The nanobody in this tutorial covers a patch of helices, loops and strands on an ABM domain-containing protein from Actinoplanes. Nonpolar side chains lie there alongside charges of both signs. All structures and binding effects described here come from prediction, and none from measurement.

Target sequence: MAVFRILEATARPGAVARLSDLVVRQEQDIVARAPGIVFVQSLRSGDRVMAVSSWASVEDMQRYLDRPETGDFYRALPELLMGVPSVRTYEVISP

Starting nanobody: QVQLQESGGGLVQAGGSLRLSCAASGITFSGRFTAWYRQTPGKQRERIAIILSKGKINYVDSVKGRFTISRDDAKNTMYLQMNSLIPEDTAVYYCNLWTDEGGNFKEFWGRGTQVTVSS

Numbering runs sequentially along each chain, not by an antibody scheme. Each round makes a pair of mutations in the current lead, initially the starting nanobody, and is judged against it. Target residues are always marked as such; all others belong to the binder.

## Round 1

What happens with F33L in CDR1 and G102L in CDR3? Predicted binding is reduced. In the lead, F33 rests against target R75 and P78, while G102 only grazes target R5 and L65. The variant has no reliable pose, so we cannot tell whether losing the ring or crowding the glycine's place matters more.

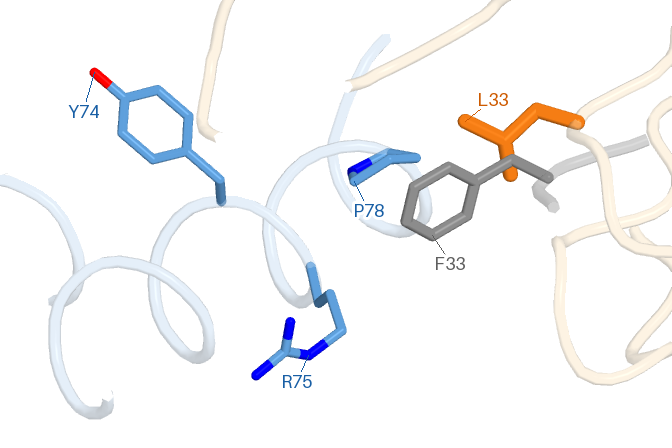
F33L beside target Y74, R75 and P78, with the old side chain gray, the new one orange and target residues blue. Each close-up shows one of several predicted models, with close polar atoms joined by dashes; the text counts only contacts that most of the models share.

## Round 2

How do the neighboring CDR3 mutations G102P and G103M fare? They reduce predicted binding. The lead's G103 makes a backbone hydrogen bond to target R5. Glycine allows bends that other residues resist, so replacing both may distort the loop, though the variant's placement is too uncertain to show this.

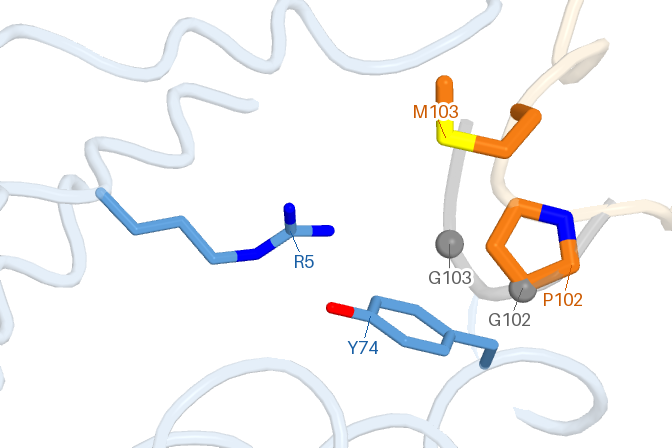
G102P and G103M, overlaid on the lead's pose, near target R5 and Y74.

## Round 3

What about G102L with F105M, also in CDR3? Predicted binding is reduced, and no dependable pose emerges. The lead's F105 lies against target Y74, V84, P85 and V87, a largely nonpolar patch. Flexible methionine may fill it less well than a flat ring, but G102L could also be responsible.

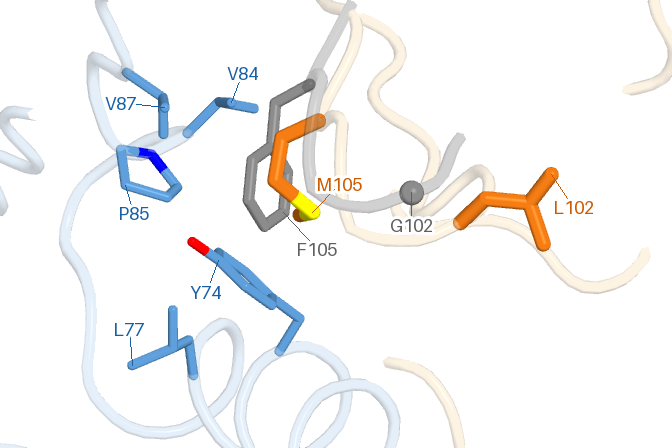
F105M and G102L with target Y74, L77, V84, P85 and V87.

## Round 4

Where does F33Y lead when paired with L52F in CDR2? The pair reduces predicted binding. Tyrosine adds a hydroxyl to the ring that meets target R75 and P78, and phenylalanine enlarges a residue that only brushes target P78 and E79. Crowding is conceivable, but there is no trustworthy pose to check.

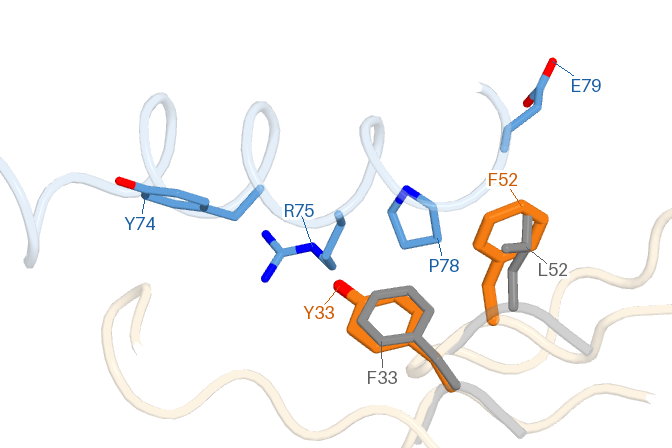
F33Y and L52F near target Y74, R75, P78 and E79.

## Round 5

How does the binder respond to S53E in CDR2 and W98F in CDR3? Its predicted binding is reduced. In the lead, S53 hardly reaches target R75, and W98 covers target P78, G83 and V84. A smaller ring might leave that surface partly bare, although the model cannot place this variant with confidence.

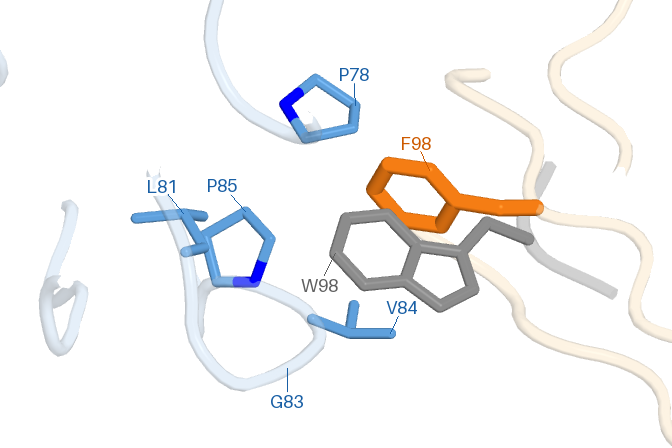
W98F with target P78, L81, G83, V84 and P85.

## Round 6

What do F33I and the CDR3 mutation D100L do together? Predicted binding is essentially unchanged, so the lead stays. I33 keeps the contact with target P78 but gives up target R75. L100 settles against target Y74, which the aspartate scarcely met. A loss and a gain may be cancelling out.

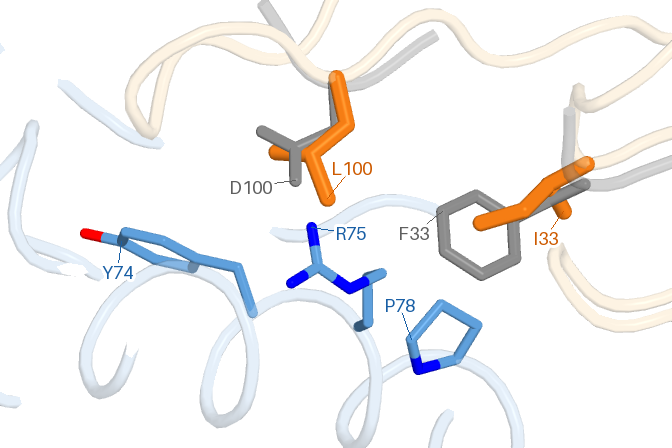
F33I and D100L beside target Y74, R75 and P78.

## Round 7

What follows from R32N in CDR1 and G102R? Predicted binding is improved, and this variant becomes the current lead. Position 32 has no lasting target contact before or after. R102, unlike the glycine, forms a salt bridge with target D66 and a backbone hydrogen bond to target R5. Pairing opposite charges is the likelier explanation, though R32N may contribute indirectly.

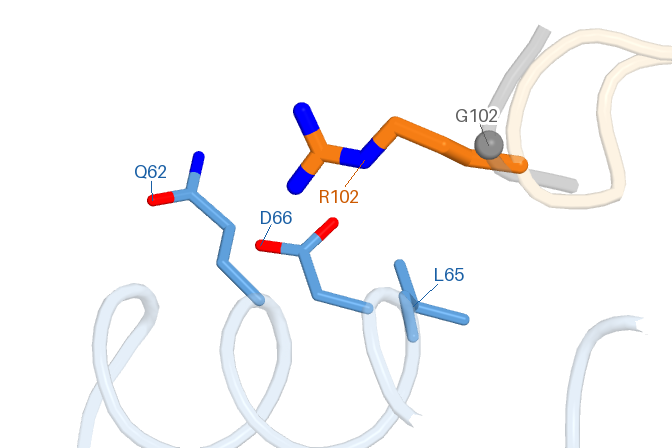
G102R near target Q62, L65 and D66.

## Round 8

How do F105V and E107Y, both in CDR3, compare with this lead? Predicted binding is greatly reduced, with no credible pose. The lead's F105 nestles against target Y74, L77, V84 and P85, and E107 leans on target V84. Valine is probably too short to span that patch, and the bulk of tyrosine may add to the cost.

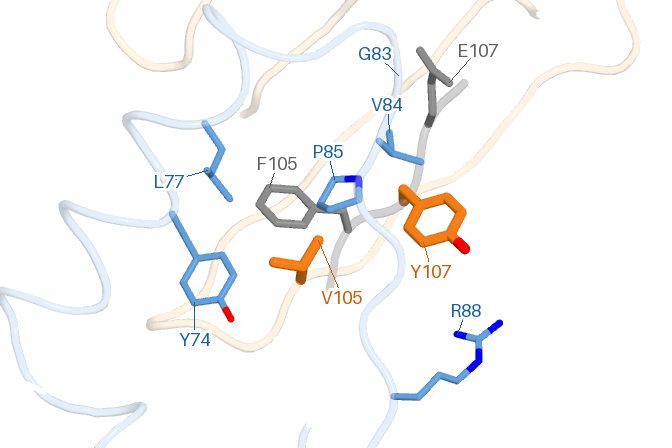
F105V and E107Y with target Y74, L77, G83, V84, P85 and R88.

## Round 9

What is the effect of R102P with E107D? Predicted binding is reduced. Proline cannot reproduce the arginine's salt bridge to target D66, and aspartate keeps the charge at 107 while shortening the chain that touches target V84. Either could matter, and the variant's position remains unresolved.

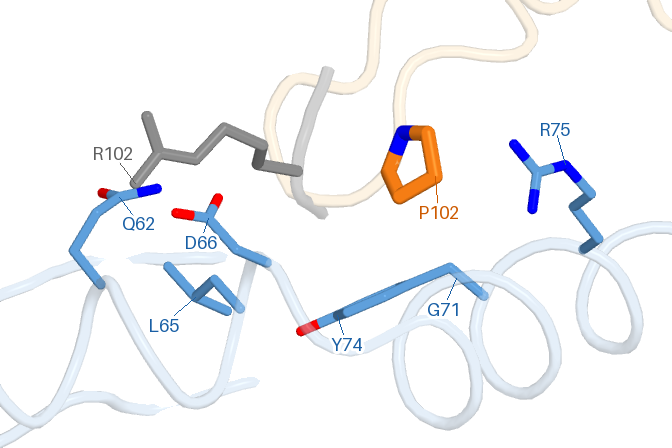
R102P with target Q62, L65, D66, G71, Y74 and R75.

## Round 10

And if those positions take R102H and E107R? There is a large reduction in predicted binding. Histidine is shorter than arginine and mostly neutral, making it an unlikely substitute opposite target D66. E107R also reverses the charge beside target V84. No reliable pose is available to show the new contacts.

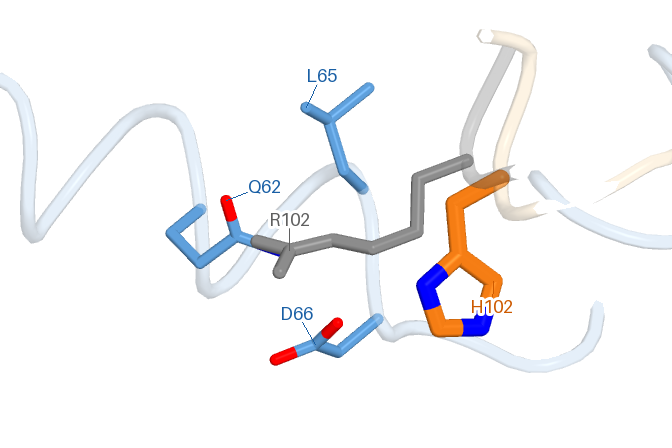
R102H near target Q62, L65 and D66.

## Round 11

What comes of G103A and K106S in CDR3? Predicted binding is reduced, and the pose becomes uncertain. In this lead, G103 skims target R5, Y74 and V87, and K106 skims target V84. Such light contacts explain little, though the loop may rely on glycine's flexibility.

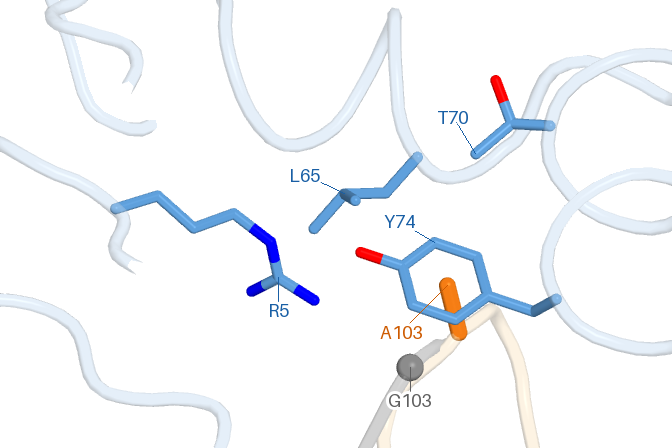
G103A with target R5, L65, T70 and Y74.

## Round 12

How does S53R combine with R102K? The combination sharply reduces predicted binding and yields no convincing pose. Lysine retains the positive charge but lacks arginine's reach and broad hydrogen-bonding tip for target D66. Meanwhile, S53R puts a positive charge near target R75, inviting repulsion. We therefore cannot blame lysine alone.

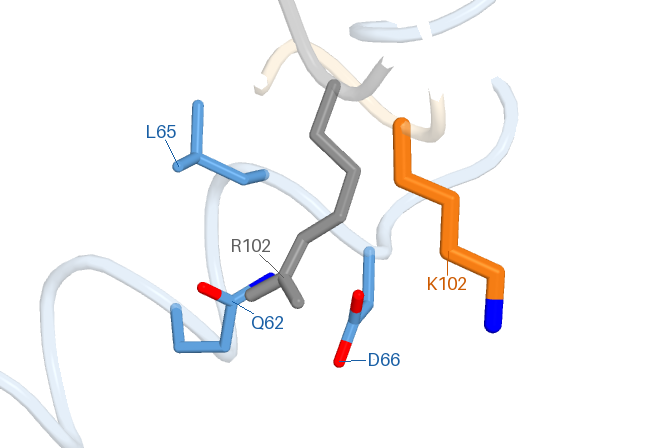
R102K near target Q62, L65 and D66.

## Round 13

What happens when N58K in CDR2 accompanies D100L? Predicted binding is greatly improved, and both mutations are carried forward in the current lead. L100 packs against target Y74 and R75, where the aspartate made little contact. K58 only grazes target E79, giving up the asparagine's hydrogen bond, and R102 loses its backbone bond to target R5.

The new packing seems the likeliest source of the gain, since leucine suits an aromatic ring and the hydrocarbon stem of an arginine. That would fit round 6 if F33I offset the benefit there, but D100L is never tested alone.

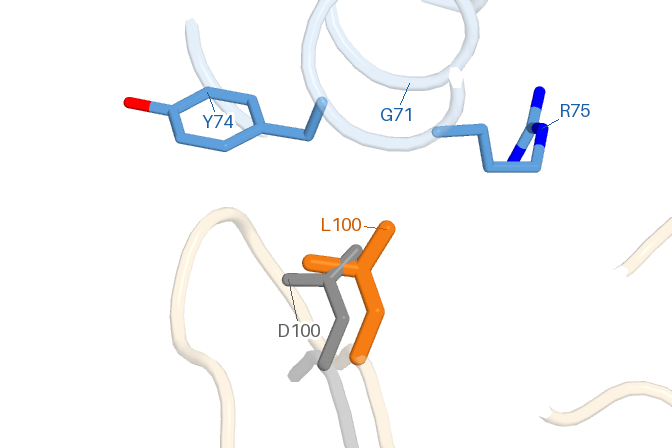
D100L beside target G71, Y74 and R75.

## Round 14

Where do L52S and G103N take the design? Predicted binding is reduced. Serine loses the packing that L52 has against target E79 in this lead. N103 keeps glycine's backbone bond to target R5, hydrogen-bonds to the backbone of target L65, and presses against target L65 and Y74.

Elsewhere, F33 gains target E79, but both F33 and L100 lose target R75. K54 moves away from the like charge of that arginine, while K58 approaches target R18. These shifts may outweigh the local gains.

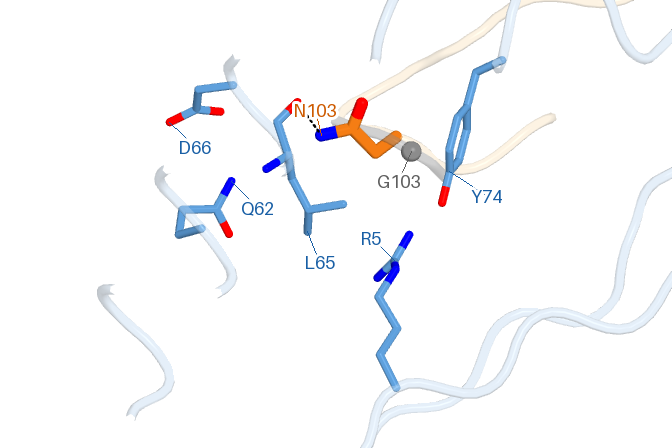
G103N with target R5, Q62, L65, D66 and Y74.

## Round 15

What do the CDR3 mutations N104S and E107Q bring? Predicted binding is strongly reduced. S104 loses the asparagine's faint contact with target R5 and V87, while Q107 still rests on target V84. The contacts do not account for so large an effect; loop shape or the lost negative charge might.

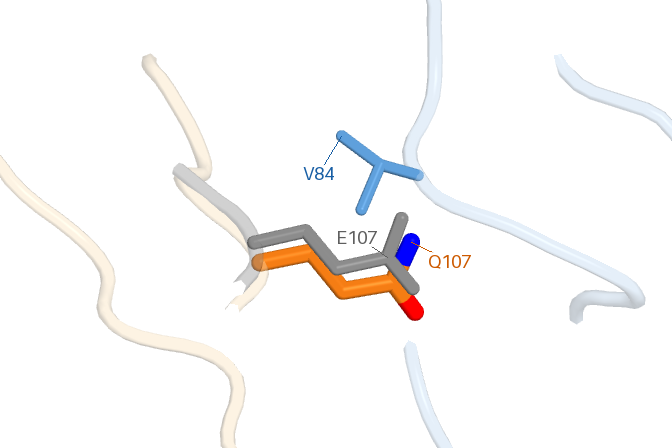
E107Q beside target V84.

## Round 16

How does CDR2 fare with L52F and S53Y? Predicted binding is reduced by a wide margin. F52 adds target P78 to the leucine's contact with target E79. Y53 packs against and hydrogen-bonds to target R75, which serine hardly reached. K54 leaves that arginine's vicinity, and framework R47 stops packing against target R12. The added contacts do not explain the decline, though the larger rings may disturb the overall fit.

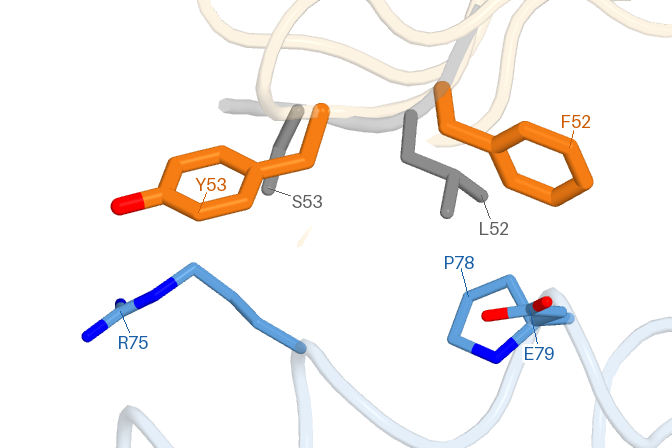
L52F and S53Y with target R75, P78 and E79.

## Round 17

What results from W98H and R102L? Predicted binding is heavily reduced, leaving no dependable pose. In the lead, W98 spans target P78, G83, V84 and P85, while R102 lies against target Q62 and pairs with target D66. Histidine offers less nonpolar surface and leucine has no charge, so both contact sites probably suffer.

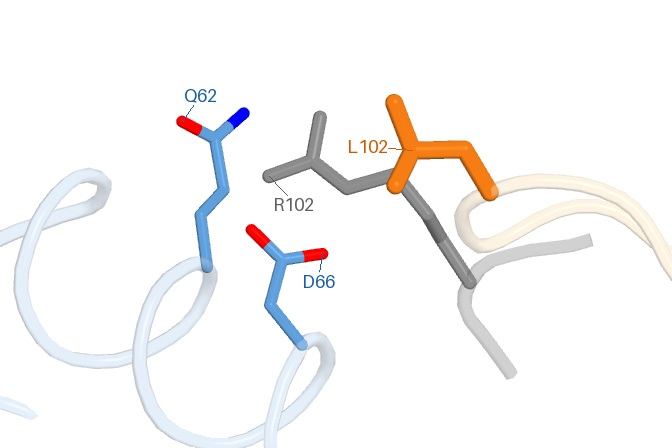
R102L, overlaid on the lead's pose, near target Q62 and D66.

## Round 18

What does S53D do alongside R102Y? Together they greatly reduce predicted binding. D53 gains packing and a salt bridge with target R75, and K54 is no longer near that like charge. Y102 touches target D66 but loses the arginine's salt bridge and its contact with target Q62. The new charge pair apparently cannot replace the old one.

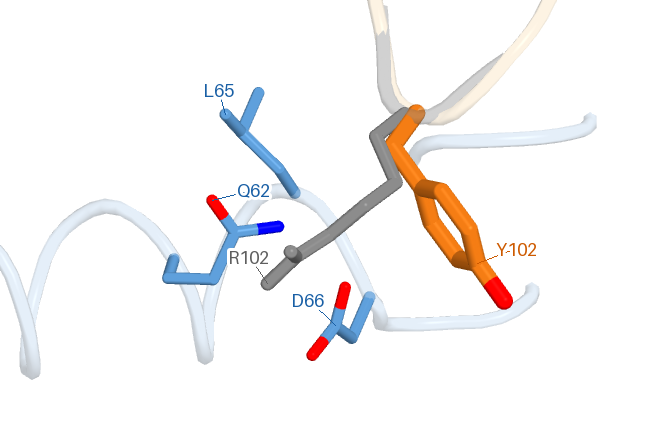
R102Y near target Q62, L65 and D66.

## What this target wants

The best design overall comes from round 13 and carries R32N, N58K, D100L and G102R. Its modelled interface is confident, and its predicted binding is greatly improved over the start.

Final nanobody: QVQLQESGGGLVQAGGSLRLSCAASGITFSGNFTAWYRQTPGKQRERIAIILSKGKIKYVDSVKGRFTISRDDAKNTMYLQMNSLIPEDTAVYYCNLWTLERGNFKEFWGRGTQVTVSS

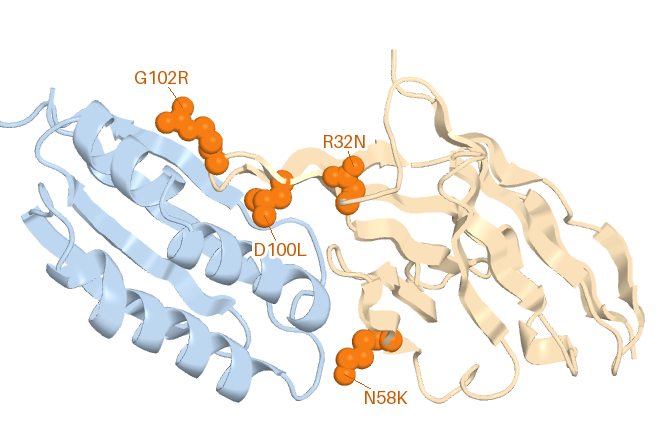
The final complex, with the target pale blue, the binder pale orange and side chains that differ from the start as orange spheres.

The predictions favor a nonpolar core built largely from CDR3. Large aromatics, W98 and F105, cover the target surface around P78, V84 and P85, and leucine at 100 meets target Y74 and R75. F33 and L52 extend the packing over target R75, P78 and E79.

Around that core, they favor arginine at 102 opposite target D66, glycine at 103 with its backbone bonded to target R5, and glutamate at 107 beside target V84. The design also retains a hydrogen bond from R47 to the backbone of target P78 and a salt bridge from K54 to target D72, though neither position is varied.

They argue against shrinking the CDR3 aromatics, replacing R102, G103 or E107, and adding bulk at 52 and 53. Because every mutation comes with a partner, these preferences are inferences, and extra contacts alone do not guarantee improved predicted binding.